The target is a BON domain-containing protein from Dyella.

Target sequence: MRLRMMAGLAIWVAGQALAFQAAPAPTHQAASQIHSSADAQLQASVRRAIANDASLSDAGHRVVVIVSDSAVVLRGRVQDDAEKSRIDMLVRSVSGVKEVTDELDVKQ

Starting nanobody, numbered sequentially along its chain: EVQLVESGGRLVRTGGSLRLSCAASGRTSSLIYMGWFRQAPGKEREVVAAIDLSNGVTWHADFVKGRFTISRDNAKNTVYLQMNSLKPEDTAVYYCAAADKRYPNVPYDYWGQGTQVTVSS

Backbone model:
Amino acid sequence: MRLRMMAGLAIWVAGQALAFQAAPAPTHQAASQIHSSADAQLQASVRRAIANDASLSDAGHRVVVIVSDSAVVLRGRVQDDAEKSRIDMLVRSVSGVKEVTDELDVKQ
Amino acid sequence: EVQLVESGGRLVRTGGSLRLSCAASGRTSSLIYMGWFRQAPGKEREVVAAIDLSNGVTWHADFVKGRFTISRDNAKNTVYLQMNSLKPEDTAVYYCAAADKRYPNVPYDYWGQGTQVTVSS
């Protein structure tokens, strides 16, 4: 894992503010990855669907959603098998999703 | 190959109840999820409810607010949608869909032809 230790803020982290907009310098993305407008809109739709589901735990609401070419990858720890199933079913139901890769792990 | 056949759609009055059925036939042993979707004229298709066939976990869209309940009869490979307190905005074609574990990255592999539900004022 390569960290950027520059005086500017790092890159691809949780956070509202980007320190500056360097072309391809990663704050919320790696420099080698480009998000299309359509993928960004789909990612927002999936995240909104998850956020709006009141049945999910805090862990379920924090799952990582990665979208490329209408394919969704889900990563993170969730509370139990039931929550894993709920998120998987929910994401498969979002309009525009063409593939789902479920890499969610259940908490011990 | 899997075939899904919906039934039970009809005209009902506002406040009424209706139960939809979806029978799955063919190579059903590999199905992992079944669900109900709906599409009103001029609108995008939207999910109503889904169920995990292995563990019985259900999921329901917020707009049904406990008015609709998905359930299953695994002995017959049938899922149901119980629809109570129906409103005119529930008027749509309701589709059954199923996901197959043989195609784990595909959201839903099989779709029925739909059943019309019409709710009059």

All structures and binding effects here are computed predictions, not measurements.

Round 1. Honestly, the nanobody's Asn55→Ser + Asn105→Asp mutant looks like a large step backward in predicted binding. In the starting design, our reference, Asn55 in CDR2 hydrogen-bonds to target Ser85, and Asn105 in CDR3 pairs backbones with target Val100. The mutant cannot be placed reliably, so repulsion between Asp105 and target Glu99 is only a guess.

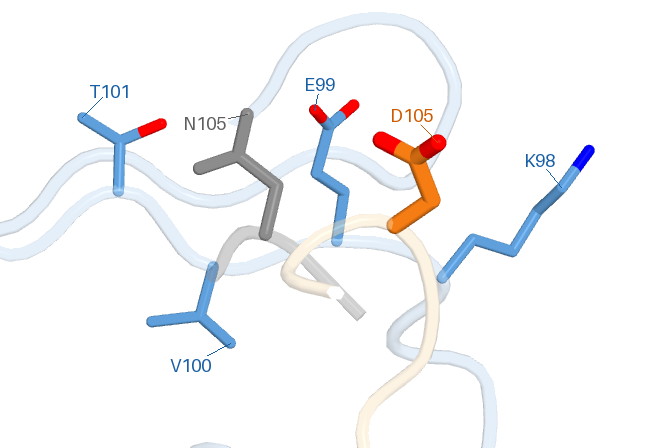
Asn105→Asp near target Glu99 and Val100, with the old side chain gray, the new one orange and target residues blue. These views use one predicted model apiece and draw its polar contacts as dashes; the text follows the consensus of the predictions, so the two can differ.

Round 2. The Asn55→Arg + Pro107→Ala edits compromise predicted affinity. Arg55 adds a salt bridge to target Asp81, while Ala107 in CDR3 trades packing against target Val97 and Lys98 for a backbone hydrogen bond to the latter. Framework Phe37 also loses target Ser93, so lost packing may outweigh the polar gains.

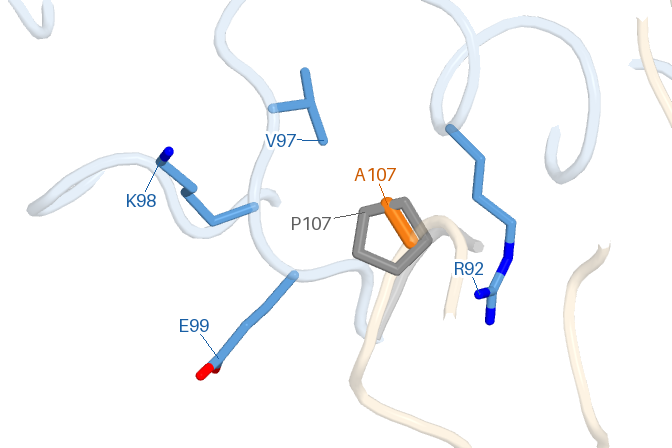
Pro107→Ala beside target Arg92, Val97 and Lys98.

Round 3. The sequence containing Pro107→Ala + Tyr108→Trp is predicted to bind more tightly and becomes the reference. Alanine has the backbone NH that proline lacks, and again bonds to target Lys98. Trp108 keeps tyrosine's contact with target Arg92 and adds a hydrogen bond to its backbone. Either edit could be responsible.

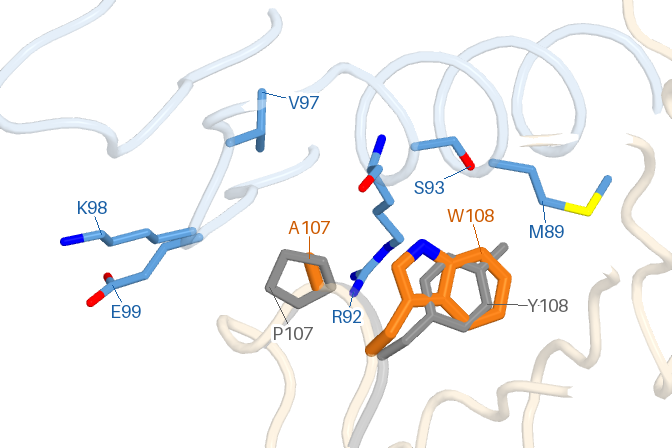
Pro107→Ala + Tyr108→Trp beside target Arg92, Ser93 and Lys98.

Round 4. Predicted binding under Tyr33→Leu + Asn105→Asp is impaired. Tyr33 in CDR1 lies against the target's helix at Asp88, Met89 and Arg92, hydrogen-bonding to the aspartate. The mutant docks differently: Leu33 meets target Gln43 and Ala44, and position 105 loses target Glu99 and Thr101. Both edits plausibly undermine the original arrangement.

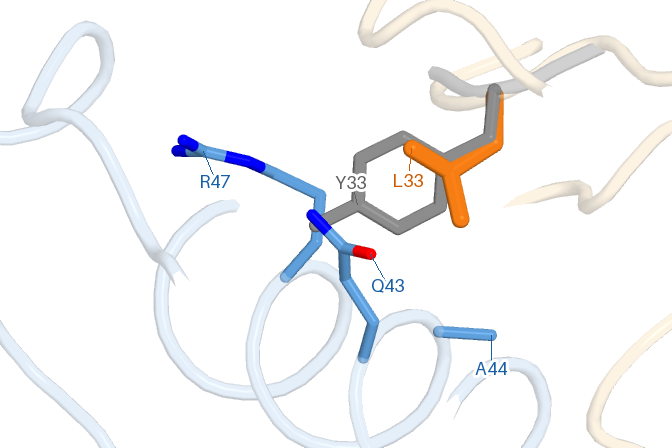
Tyr33→Leu near target Gln43 and Ala44, with the old binder overlaid on the new pose.

Round 5. The Asp52→Trp + Pro104→Trp mutant looks like a major setback in the prediction. Asp52 in CDR2 normally contacts target Ser85 and Met89, and the backbone of Pro104 in CDR3 bonds to target Arg92. Two bulky rings may not fit, though there is no dependable structure to check.

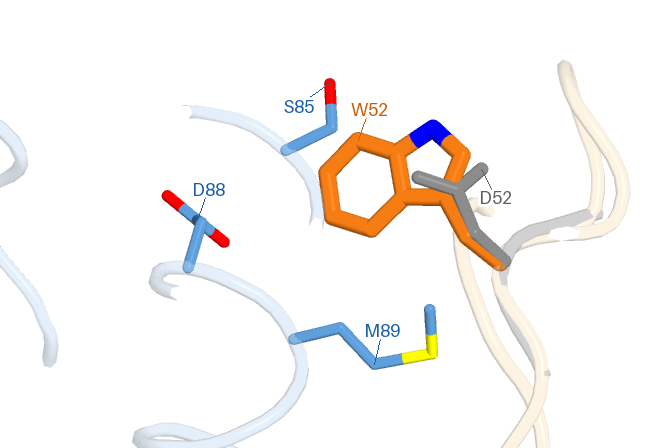
Asp52→Trp with target Ser85, Asp88 and Met89, the old binder overlaid on the new pose.

Round 6. The Val57→Asp + Tyr103→Arg edits boost predicted affinity and enter the reference. Where Val57 in CDR2 simply rests against the helix, Asp57 forms a salt bridge with target Arg86, although Asp52 and Asn55 lose their hydrogen bonds to target Ser85. Position 103 in CDR3 has no stable contact before or after. Charge pairing is the likelier explanation, but it is not tested alone.

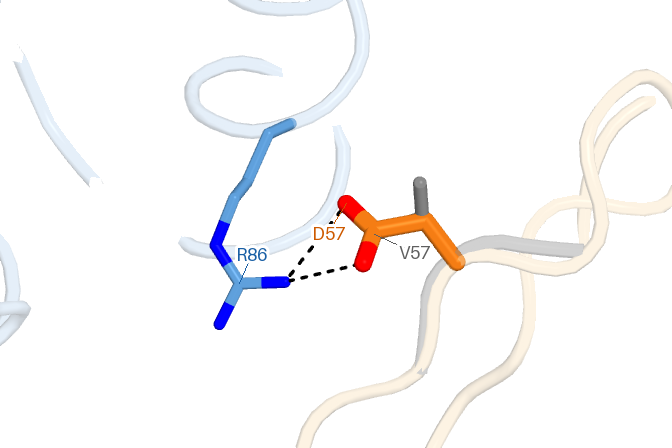
Val57→Asp beside target Arg86, with the old binder overlaid on the new pose.

Round 7. The sequence containing Pro104→Ser + Ala107→Asp is expected to bind far more loosely. Both original residues bond to target Arg92 through their backbones, and Ala107 also nestles against target Val97 and Lys98. No trustworthy pose emerges; serine may loosen the loop, while aspartate may bring charge into a partly nonpolar spot.

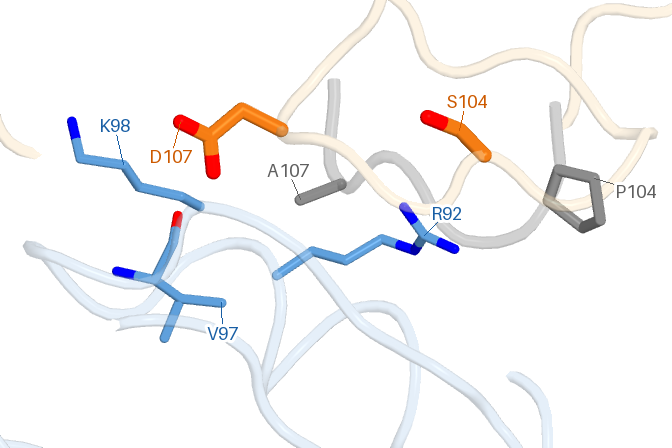
Pro104→Ser + Ala107→Asp with target Arg92, Val97 and Lys98, the old binder overlaid on the new pose.

Round 8. Modelled binding under Tyr33→Trp + Trp59→Phe is weakened. Trp33 keeps the packing but loses tyrosine's hydrogen bonds to the target's Asp88 and Ser85 backbone. In CDR2, the smaller Phe59 retains target Leu90 but not Ser93. New framework bonds to target Ser95 apparently fail to compensate.

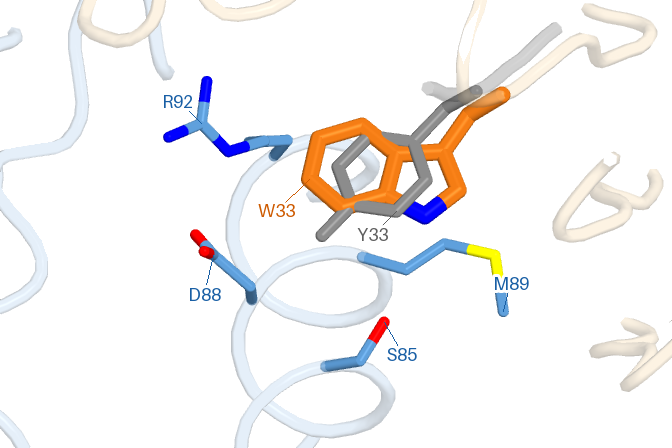
Tyr33→Trp beside target Ser85, Asp88, Met89 and Arg92.

Round 9. Honestly, the Asp52→Gly + Asp57→Ser mutant looks like a big step backward in computed affinity. Without a side chain, Gly52 only grazes target Met89, and Ser57 replaces the salt bridge to target Arg86 with a hydrogen bond. Lost packing and lost charge attraction may both count.

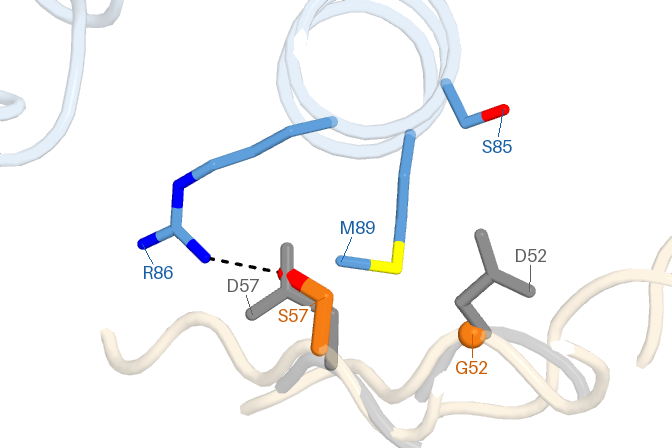
Asp52→Gly + Asp57→Ser near target Ser85, Arg86 and Met89.

Round 10. The Asp52→Ser + Pro104→Leu edits reduce predicted affinity. The shorter Ser52 scarcely reaches target Met89, and Leu104 loses the backbone bond to target Arg92. Leucine has a carbonyl too, which suggests that proline's contribution is to hold the loop in shape.

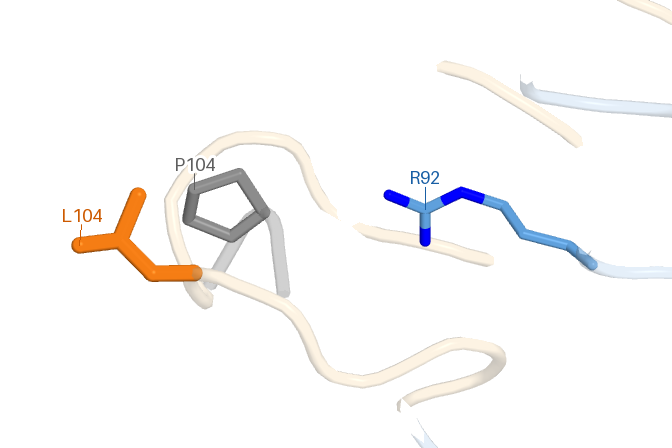
Pro104→Leu near target Arg92.

Round 11. The sequence containing Asp52→Tyr + Ala107→Arg is predicted to bind much more weakly. Its placement is uncertain. Tyrosine may crowd target Met89 where aspartate fits, and arginine puts a long, positive side chain where alanine sits against the target's positive Arg92 and Lys98.

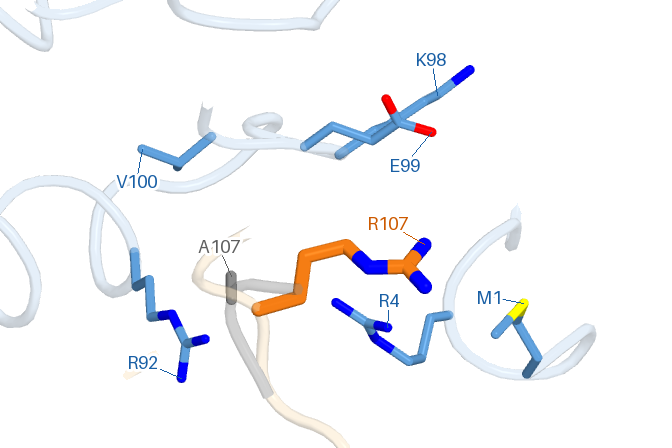
Ala107→Arg with target Met1, Arg4, Arg92 and Lys98, the old binder overlaid on the new pose.

Round 12. Predicted binding under Tyr33→Lys + Val106→Leu is severely impaired. The edits remove Tyr33's ring from the target helix and enlarge CDR3's Val106, whose backbone bonds to target Arg92. With no reliable complex, the contacts cannot tell us which matters more.

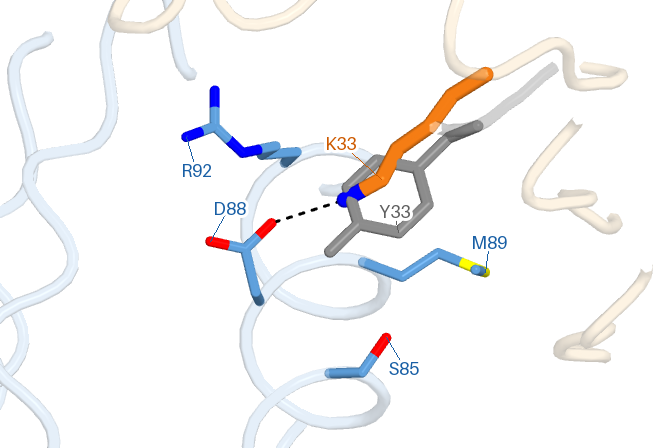
Tyr33→Lys with target Ser85, Asp88, Met89 and Arg92.

Round 13. The Tyr33→Lys + Asp57→Pro mutant looks like a large loss in modelled binding. Lys33 forms a salt bridge with target Asp88 but lacks tyrosine's bond to target Ser85, while Pro57 gives up target Arg86. The new charge pair seems a poor substitute for what is removed.

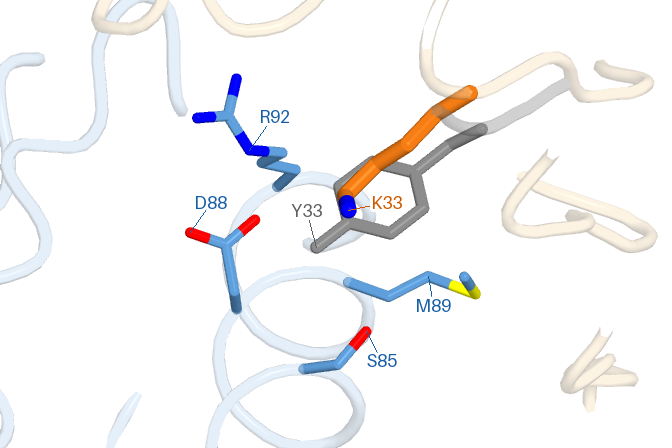
Tyr33→Lys beside target Asp88, Met89 and Arg92.

Round 14. The Asp52→Pro + Asp57→Glu edits sharply compromise predicted affinity. Pro52 still leans on target Met89, but Glu57 only brushes target Arg86 and forms no salt bridge. Charge alone appears insufficient: glutamate may be too long, or proline may distort CDR2.

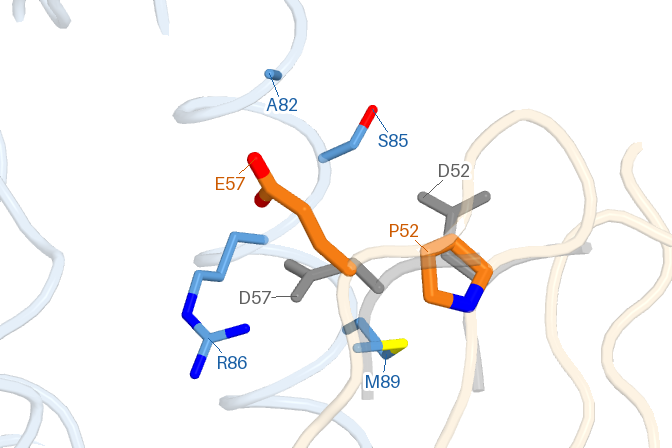
Asp52→Pro + Asp57→Glu near target Ser85, Arg86 and Met89.

Round 15. The sequence containing Trp59→Gln + Trp108→Ser is computed to bind far more loosely. Trp59 covers target Leu90 and Ser93, and Trp108 covers target Arg92. Smaller polar side chains probably cannot replace those broad surfaces, and the mutant finds no convincing pose.

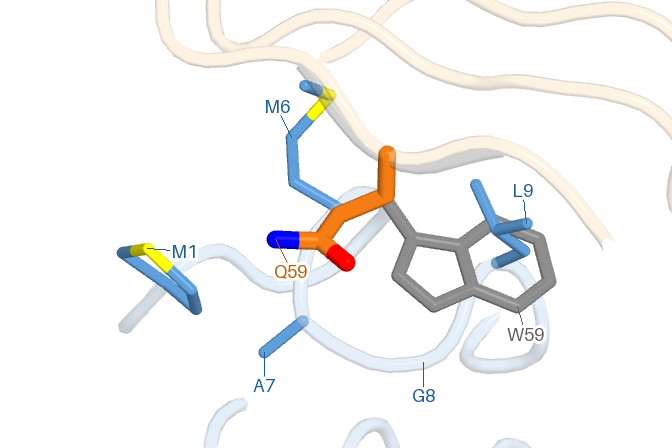
Trp59→Gln with target Met1 and Met6 through Leu9, the old binder overlaid on the new pose.

Round 16. Predicted binding under Trp108→Tyr + Asp109→Ala is improved, giving a new reference. Tyr108 stays against target Arg92 but hydrogen-bonds to target Ser93 instead. The backbone of framework Arg45 gains a bond to target Ser95, while Ala107 loses its bond to target Arg92. Neither residue at CDR3 position 109 makes a lasting contact, though removing the charge could help indirectly.

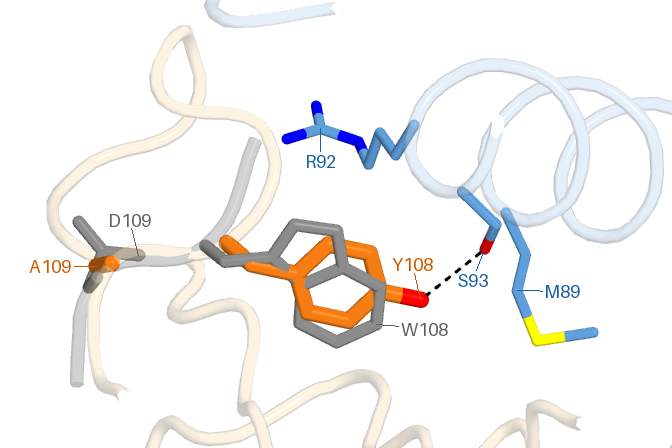
Trp108→Tyr + Asp109→Ala with target Met89, Arg92 and Ser93.

Round 17. Honestly, the Ala107→Pro + Tyr108→Trp mutant looks like a wash in predicted binding, so the reference stands. Pro107 loses the backbone bond to target Lys98 but adds packing against target Glu99. Trp108 bonds to the backbone of target Arg92 instead of to Ser93. These exchanges may roughly cancel.

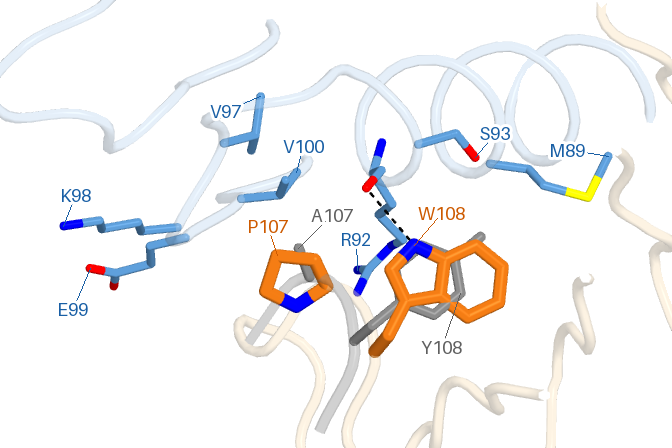
Ala107→Pro + Tyr108→Trp beside target Arg92, Ser93, Lys98 and Glu99.

The best design comes from round 16 and is predicted to bind far better than the start. It carries Val57→Asp + Tyr103→Arg + Pro107→Ala + Asp109→Ala, with position 108 back at tyrosine.

Final sequence: EVQLVESGGRLVRTGGSLRLSCAASGRTSSLIYMGWFRQAPGKEREVVAAIDLSNGDTWHADFVKGRFTISRDNAKNTVYLQMNSLKPEDTAVYYCAAADKRRPNVAYAYWGQGTQVTVSS

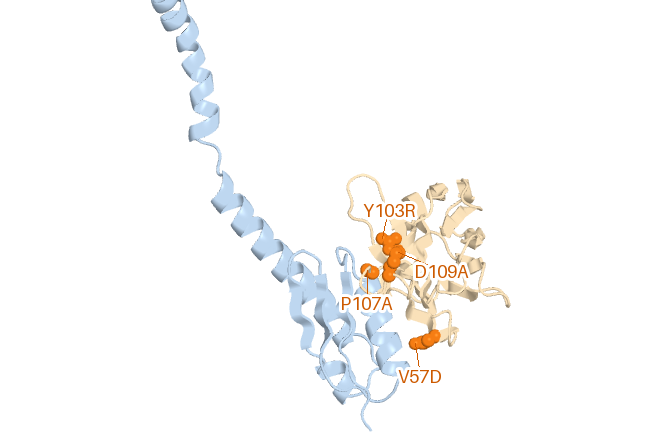
The final complex, with the target pale blue, the binder pale orange and side chains that differ from the start as orange spheres.

Along the target's helix, the predictions favor aromatic packing and a well-placed negative charge. They favor binder Tyr33 over target Asp88, Met89 and Arg92, Trp59 against target Leu90, and the short Asp57 paired with target Arg86. Binder position 108 accommodates tyrosine or tryptophan against target Arg92. Nonpolar support comes from binder Phe37, Val47 and Ala50, where no alternatives are tested.

In CDR3, they favor a backbone that can bond to target Arg92, Lys98 and Val100, supplied by binder Pro104, Asn105, Val106 and a compact Ala107, with proline also tolerated at 107. Designs fare worse when they put charge at binder positions 105 or 107, shrink Trp59, or replace Tyr33, Asp52, Asp57 or Pro104. Because every edit comes paired with another, these warnings are inferences from combinations, and the final contacts do not explain the apparent preference for Asp52.